# Replacements in an antibody Fv against a MAM domain-containing protein

The target was a MAM domain-containing protein from Onchocercidae.

Target sequence: MEEEKYEERRATLSFSYWRSNNISKLDVCIAQQNAFICTYTAPDIVGNELRWIKQKITLSNNLLTPFKIVFRARNIHTPSDIVAVDEIEYSNYPPKAFSSSVCFI

Starting Fv, numbered sequentially along each chain: VH: EVQLQQSGAELVRPGALVKLSCKASGFTLTYYVIHWVKQRPEQGLELIGWILPLFGRTIYDPKFQDKASITADTSSNTAYLQLSSLTSEDTAVYYCARTGPTQGLYWGQGTTLTVSS VL: DIKMTQSPSSMSASLGESVTITCKASRDIGSHVSWYQQKPWKSPKTLIYYNSKLADGVPSRFSGSGSGQDYSLTISSLESDDTATYYCLQELSEPYTFGSGTKLELK

In silico complex, binder last:
Amino acid sequence: MEEEKYEERRATLSFSYWRSNNISKLDVCIAQQNAFICTYTAPDIVGNELRWIKQKITLSNNLLTPFKIVFRARNIHTPSDIVAVDEIEYSNYPPKAFSSSVCFI
Amino acid sequence: EVQLQQSGAELVRPGALVKLSCKASGFTLTYYVIHWVKQRPEQGLELIGWILPLFGRTIYDPKFQDKASITADTSSNTAYLQLSSLTSEDTAVYYCARTGPTQGLYWGQGTTLTVSS
Amino acid sequence: DIKMTQSPSSMSASLGESVTITCKASRDIGSHVSWYQQKPWKSPKTLIYYNSKLADGVPSRFSGSGSGQDYSLTISSLESDDTATYYCLQELSEPYTFGSGTKLELK
Repeated sequence: MEEEKYEERRATLSFSYWRSNNISKLDVCIAQQNAFICTYTAPDIVGNELRWIKQKITLSNNLLTPFKIVFRARNIHTPSDIVAVDEIEYSNYPPKAFSSSVCFI
Repeated sequence: EVQLQQSGAELVRPGALVKLSCKASGFTLTYYVIHWVKQRPEQGLELIGWILPLFGRTIYDPKFQDKASITADTSSNTAYLQLSSLTSEDTAVYYCARTGPTQGLYWGQGTTLTVSS
Repeated sequence: DIKMTQSPSSMSASLGESVTITCKASRDIGSHVSWYQQKPWKSPKTLIYYNSKLADGVPSRFSGSGSGQDYSLTISSLESDDTATYYCLQELSEPYTFGSGTKLELK
């Protein structure tokens, strides 16, 4: 068993992003030895306001293999096509690492 | 409502320096690329350059690199275009314009600059 | 610098007609073109960005098309309010450059 090892293994990625327009795109991808998979693409901006957007995503792929988190900017053609990322925080489950609880990873 | 309100007309002498303003209302200037555009009488439009106040990033057309200085004051929500060593070639209407995510540019009303010897 | 050759320099047309204004870039600009309308004594107004995308509030009778070096703005079902000067702008490479303008007058 057990039981909780695979069900409790996940990671949370928090970040803020800003984009100058809807031509430039932002993906969040996972790179592993044999795979490159984009699990998040920032949606097009609706309406007329640009601002920092706070986002939190769950990375529920297999995290037992070494991996890299990749922020990818696409369609960057001119100096005014800008994608910015800030306040990047990664937390690995189990979130109770400080409490010594057995999170079955 | 989104507006760019530009400063009033200027009449200046050759060799002088002028600072034109572009006050944003209805949006926070910090987060937008602000362009400055020159239009001489019976001539087309020329891009001078732009600023992104969020990162303090400015880009100039090479023709204007020694003529123009673009700045922003985020506390007053205002962008500025400073023009130095004025000559008759600087007589023009000057526009500021904001980029939008889906709409290209929003334009201010323009400021007429006349350089009279 | 990328040169934008805009034509015609002026034209007249009748209400309800369709007209096409062209811009030719001195090199491939990858659809990095926008189109502006400027009425007398007014600031320019964005019509089209990224070749074919309509700016908010612009009627669908305005359309942009083209690829490579050759781009056009088409205005269908002309209305008297369409009397203006129209400009293209390349946004591929700085310095960004405007076309020389096309003055459209309705009869």

All structures were computed, and the effects of replacements were inferred from the predicted interfaces rather than measured.

## Heavy-chain Y32->R and F55->D

This pair caused a large predicted loss against the starting design, which remained the reference. In CDR-H1, Y32 had hydrogen-bonded to the backbone of target N48 and L50; in CDR-H2, F55 had rested against target W18, W52 and A84. Charged side chains probably suited these sites poorly, although the variant could not be placed reliably.

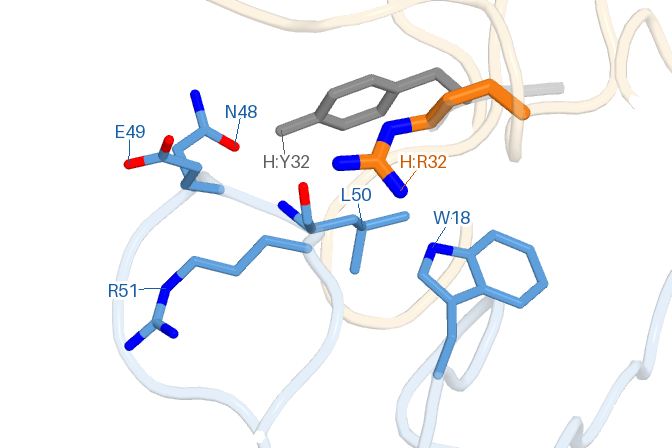
Heavy-chain Y32->R, overlaid on the reference pose near target N48 and L50, with the old side chain gray, the new orange and target residues blue. These views use one predicted model apiece and draw its polar contacts as dashes; some don't hold up in repeat predictions, and the text doesn't count them.

## Heavy-chain P101->A and Q103->K

Predicted binding was improved by these CDR-H3 replacements. A101 kept the backbone hydrogen bond with target N22 and added one to target N48, plausibly because alanine has the amide hydrogen that proline lacks. K103 exchanged glutamine's bond to target N48 for a salt bridge with target D81. Either could have helped, and both entered the reference.

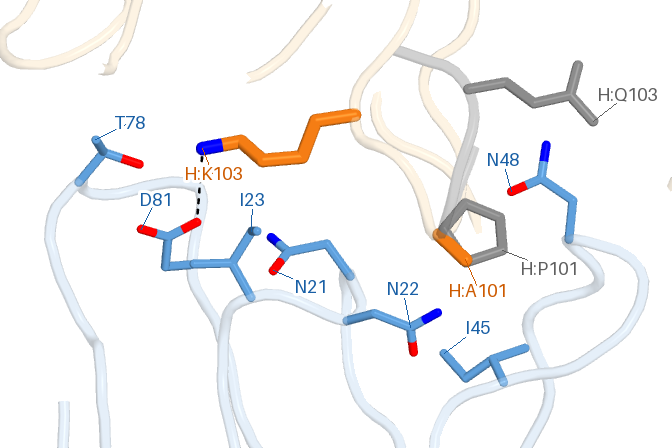
Heavy-chain P101->A and Q103->K with target N22, N48 and D81.

## Heavy-chain Y32->R, F55->G and R98->K

These replacements were predicted to be severely damaging, and no dependable complex emerged. R98 in CDR-H3 had only grazed target N48, so the likelier cause was removal of the aromatic rings lying against target L50 and W18.

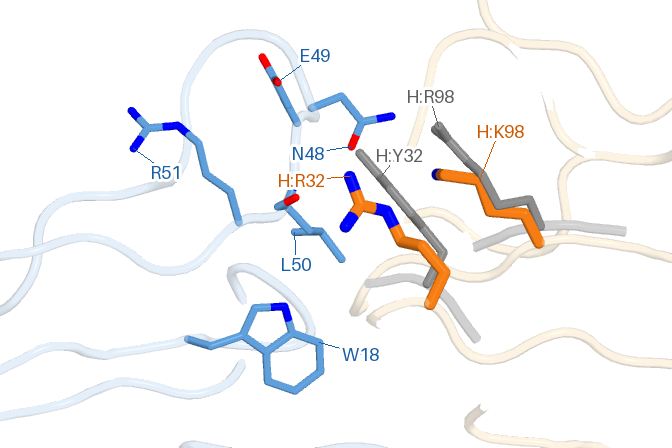
Heavy-chain Y32->R and R98->K, overlaid on the reference pose near target N48 and L50.

## Heavy-chain Y106->A and light-chain Y96->N

Replacing these tyrosines reduced predicted binding. Y96 in CDR-L3 had hydrogen-bonded to target T78 and S80, which the shorter asparagine apparently could not reach. Heavy-chain position 106 made no consistent target contact before or after, although it might have supported CDR-H3.

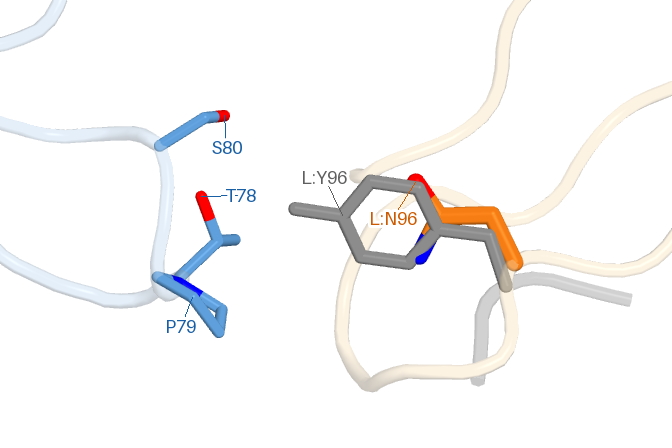
Light-chain Y96->N beside target T78, P79 and S80.

## Heavy-chain T99->Q and light-chain L92->Y

This design gave a predicted gain and became the reference. Q99 in CDR-H3 brushed target S20, N21, L50 and S80, where threonine had made no lasting contact. Y92 in CDR-L3, like leucine, only skimmed target H77 and T78. Heavy-chain Y32 bonded again to the backbone of target N48, but the contacts gave no clear explanation.

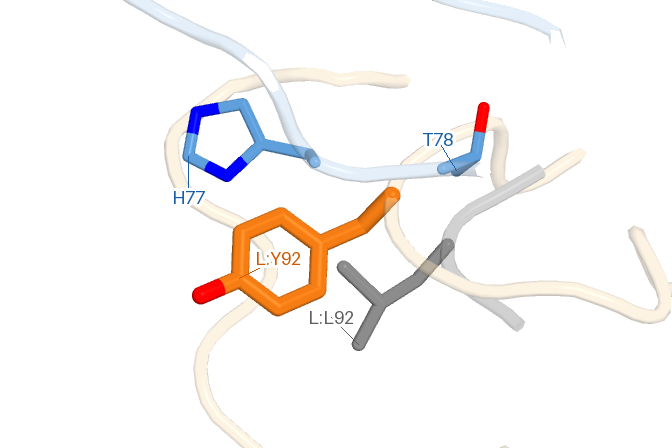
Light-chain L92->Y beside target H77 and T78.

## Heavy-chain Y31->P, L52->T and R57->M

Predicted binding was greatly reduced, and the Fv's placement became uncertain. Y31 in CDR-H1 had lain against target L50 and W52. In CDR-H2, L52 had met target W18, and R57 had hydrogen-bonded to the backbone of target P79. Proline may have distorted its loop, threonine offered less nonpolar surface, and methionine's side chain could not donate that bond.

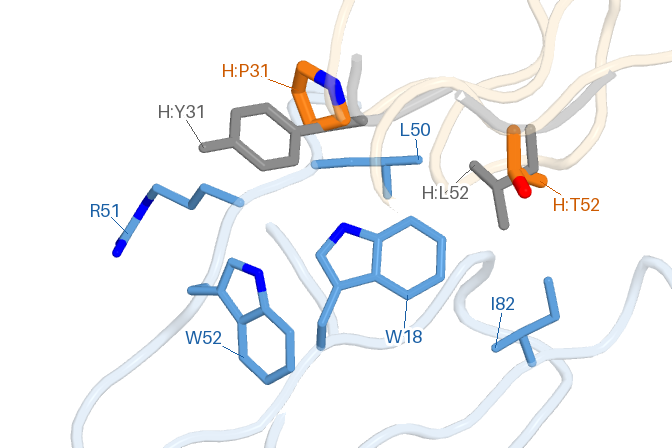
Heavy-chain Y31->P and L52->T, overlaid on the reference pose near target W18, L50 and W52.

## Heavy-chain W50->L and K103->L

The two leucines brought a large predicted loss. In CDR-H2, the broad ring of W50 had covered target P79 and S80, whereas leucine scarcely reached S80. Heavy-chain L103 still contacted target N21 and I23 but had no charge to pair with target D81. New hydrogen bonds from light-chain E94 to target S80 did not compensate.

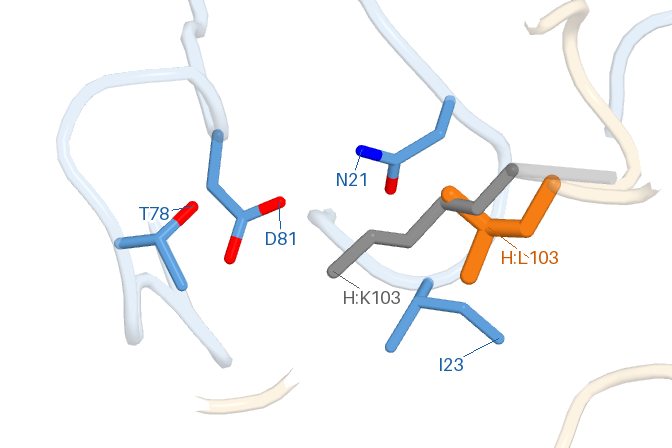
Heavy-chain K103->L with target N21, I23 and D81.

## Heavy-chain L54->R and light-chain Y92->N

This combination was predicted to diminish binding. L54 in CDR-H2 had nestled against target W18 and W52, while arginine made only glancing contact with target W52 and D86. Light-chain position 92 stayed peripheral, so lost hydrophobic packing seemed the likelier cause.

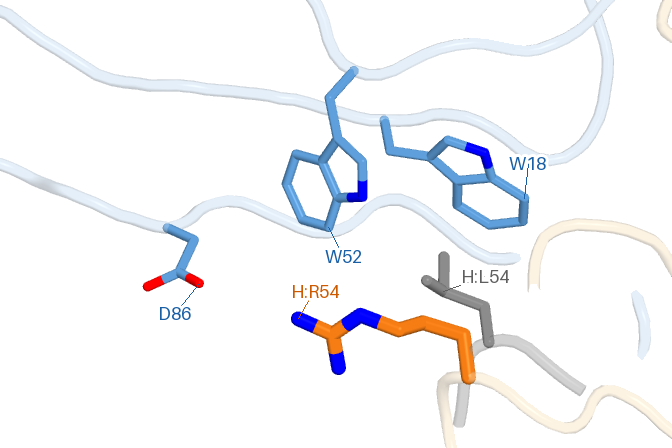
Heavy-chain L54->R near target W18, W52 and D86.

## Heavy-chain L52->I, A101->P and K103->Q

A large predicted loss followed these replacements. Heavy-chain I52 preserved the contact with target W18, which pointed toward the two CDR-H3 reversions: proline gave up the backbone hydrogen bond to target N48, and neutral glutamine the salt bridge with target D81.

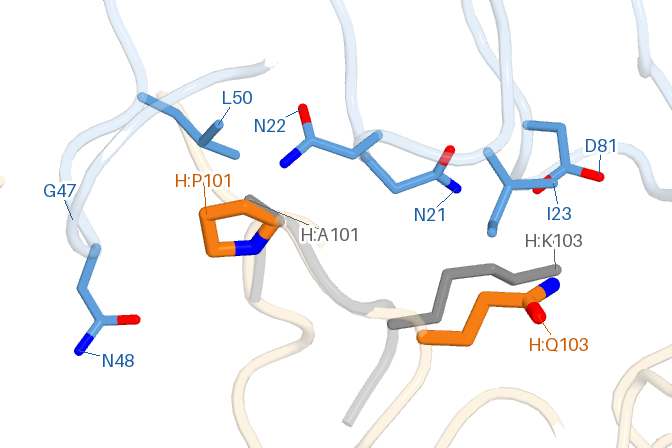
Heavy-chain A101->P and K103->Q with target N22, N48 and D81.

## Heavy-chain Y31->N and A101->P, light-chain Y92->F

Together these were predicted to be damaging. Heavy-chain N31 traded contact with target W52 for a hydrogen bond to the backbone of target L50, and light-chain F92 remained marginal. Proline again removed the bond to target N48, a plausible cause of the loss.

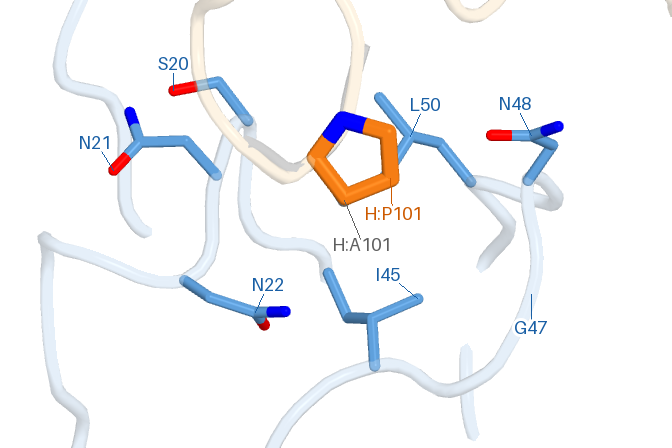
Heavy-chain A101->P among target N22, I45, N48 and L50.

## Heavy-chain Y31->K, Y32->E and I59->V

Predicted binding was sharply reduced, leaving no trustworthy arrangement of the complex. Both CDR-H1 tyrosines had leaned on target L50, a nonpolar residue probably ill matched by two charged side chains. Shortening I59 in CDR-H2 may also have loosened its contact with target P79.

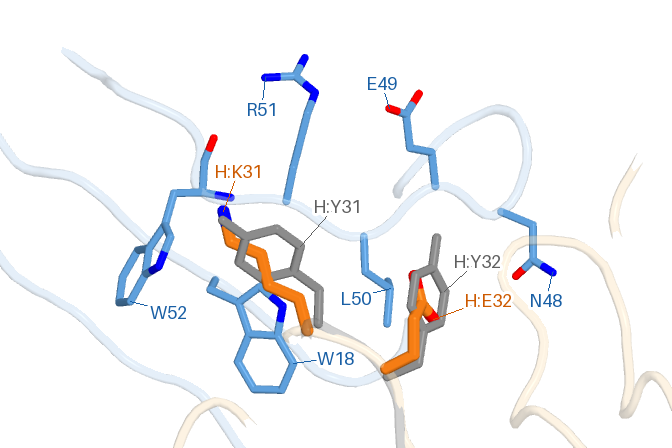
Heavy-chain Y31->K and Y32->E, overlaid on the reference pose near target N48, L50 and W52.

## Heavy-chain Y31->N and G104->E, light-chain E91->M

This set was predicted to be advantageous and became the reference. Heavy-chain N31 again bonded to the backbone of target L50, and heavy-chain F55 gained contact with target I82. E104 in CDR-H3 merely brushed target N48, as M91 in CDR-L3 did target T78. Having appeared in both a loss and a gain, Y31->N could not be credited alone.

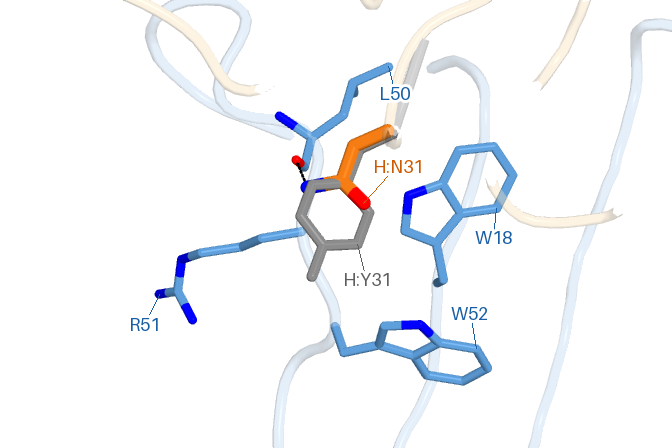
Heavy-chain Y31->N near target L50, R51 and W52.

## Heavy-chain Q99->R and A101->P, light-chain H32->Q

These replacements reduced predicted binding. Heavy-chain R99 gained hydrogen bonds to target S80, and Q32 in CDR-L1 kept histidine's contact with target I23. Proline once more cost the bond to target N48, which may have outweighed the additions.

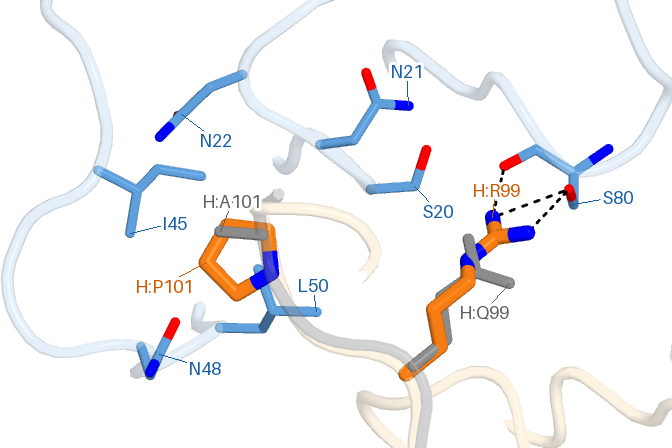
Heavy-chain Q99->R and A101->P with target N22, N48 and S80.

## Heavy-chain R57->K, T102->Y and K103->R

This trio was predicted to boost binding and was carried into the reference. K57 kept the bond to the backbone of target P79 and also lay against that residue, while R103 preserved the salt bridge with target D81. The larger Y102 settled against target N22. Added packing with both positive charges retained could explain the gain, as could a new bond from heavy-chain Q99 to target S80.

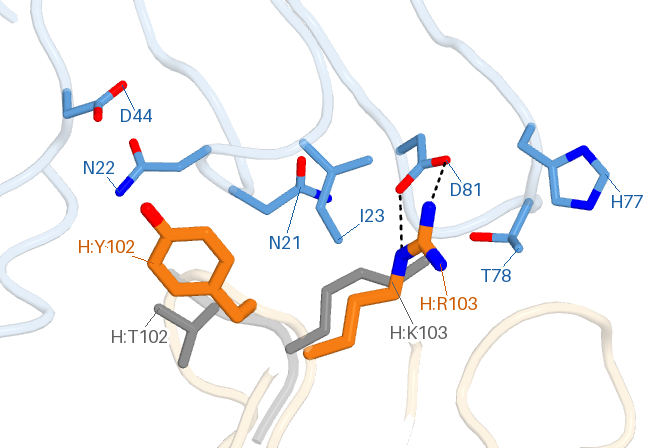
Heavy-chain T102->Y and K103->R with target N22, I23 and D81.

## Heavy-chain Y32->V and light-chain E94->L

The predicted loss from this pair was large. Valine still touched target L50 but could not make tyrosine's hydrogen bonds to the backbone of target N48 and L50, and neighboring heavy-chain N31 lost its hold too. Position 94 in CDR-L3 contacted target P79 either way, making the tyrosine's removal the likelier cause.

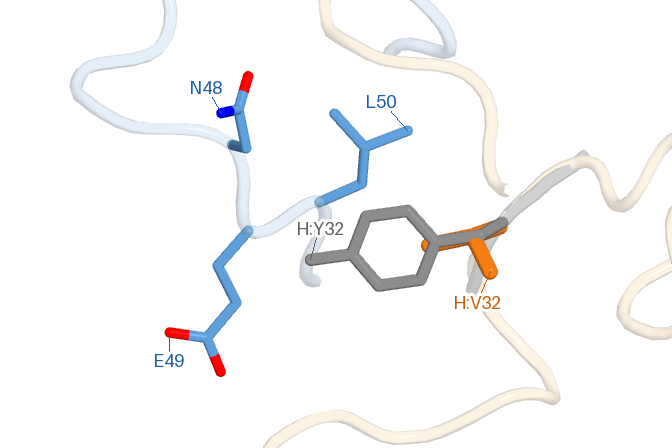
Heavy-chain Y32->V beside target N48, E49 and L50.

## Heavy-chain I59->Y, G100->S and Y102->L

These replacements were predicted to diminish binding greatly. Y59 and L102 retained only faint contact with target P79 and N22, respectively. S100 pressed against target N48, while the bonds from heavy-chain A101 to target N48 and heavy-chain Q99 to target S80 disappeared. CDR-H3 may have needed glycine's small size or flexibility.

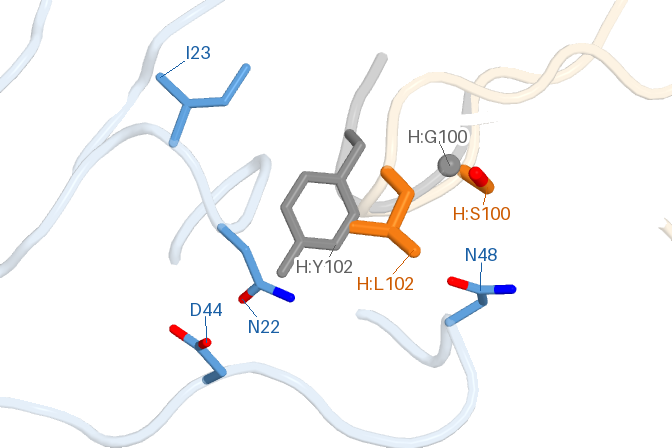
Heavy-chain G100->S and Y102->L near target N22 and N48.

## The final design and what the predictions favored

The best design was the reference formed by heavy-chain R57->K, T102->Y and K103->R. It also carried heavy-chain Y31->N, T99->Q, P101->A and G104->E, and light-chain E91->M and L92->Y. Its predicted binding was greatly improved over the start, and its interface was modelled with confidence.

Final sequence: VH: EVQLQQSGAELVRPGALVKLSCKASGFTLTNYVIHWVKQRPEQGLELIGWILPLFGKTIYDPKFQDKASITADTSSNTAYLQLSSLTSEDTAVYYCARQGAYRELYWGQGTTLTVSS VL: DIKMTQSPSSMSASLGESVTITCKASRDIGSHVSWYQQKPWKSPKTLIYYNSKLADGVPSRFSGSGSGQDYSLTISSLESDDTATYYCLQMYSEPYTFGSGTKLELK

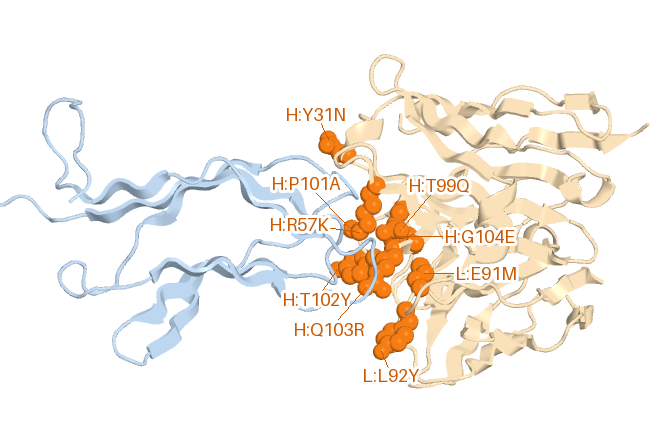
The final complex, with the target pale blue, the Fv pale orange and side chains differing from the start as orange spheres.

Because no replacement was tested alone, each preference remained an inference. The predictions favored an interface carried mainly by the heavy chain. Its hydrophobic L52, L54 and F55 covered the strand surface around target W18, its W50 and I59 met target P79, and its Y32 hydrogen-bonded to the backbone of target N48 and L50. In CDR-H3, they favored glycine at 100, alanine with its free backbone amide at 101, an aromatic ring at 102 against target N22, and a positive charge at 103 facing target D81. Light-chain Y96 supplied a hydrogen bond to target T78.

The predictions disfavored charges at heavy-chain positions 32, 54 and 55, smaller aliphatic residues in place of heavy-chain Y32 or W50, proline at heavy-chain 101, and a neutral side chain at heavy-chain 103.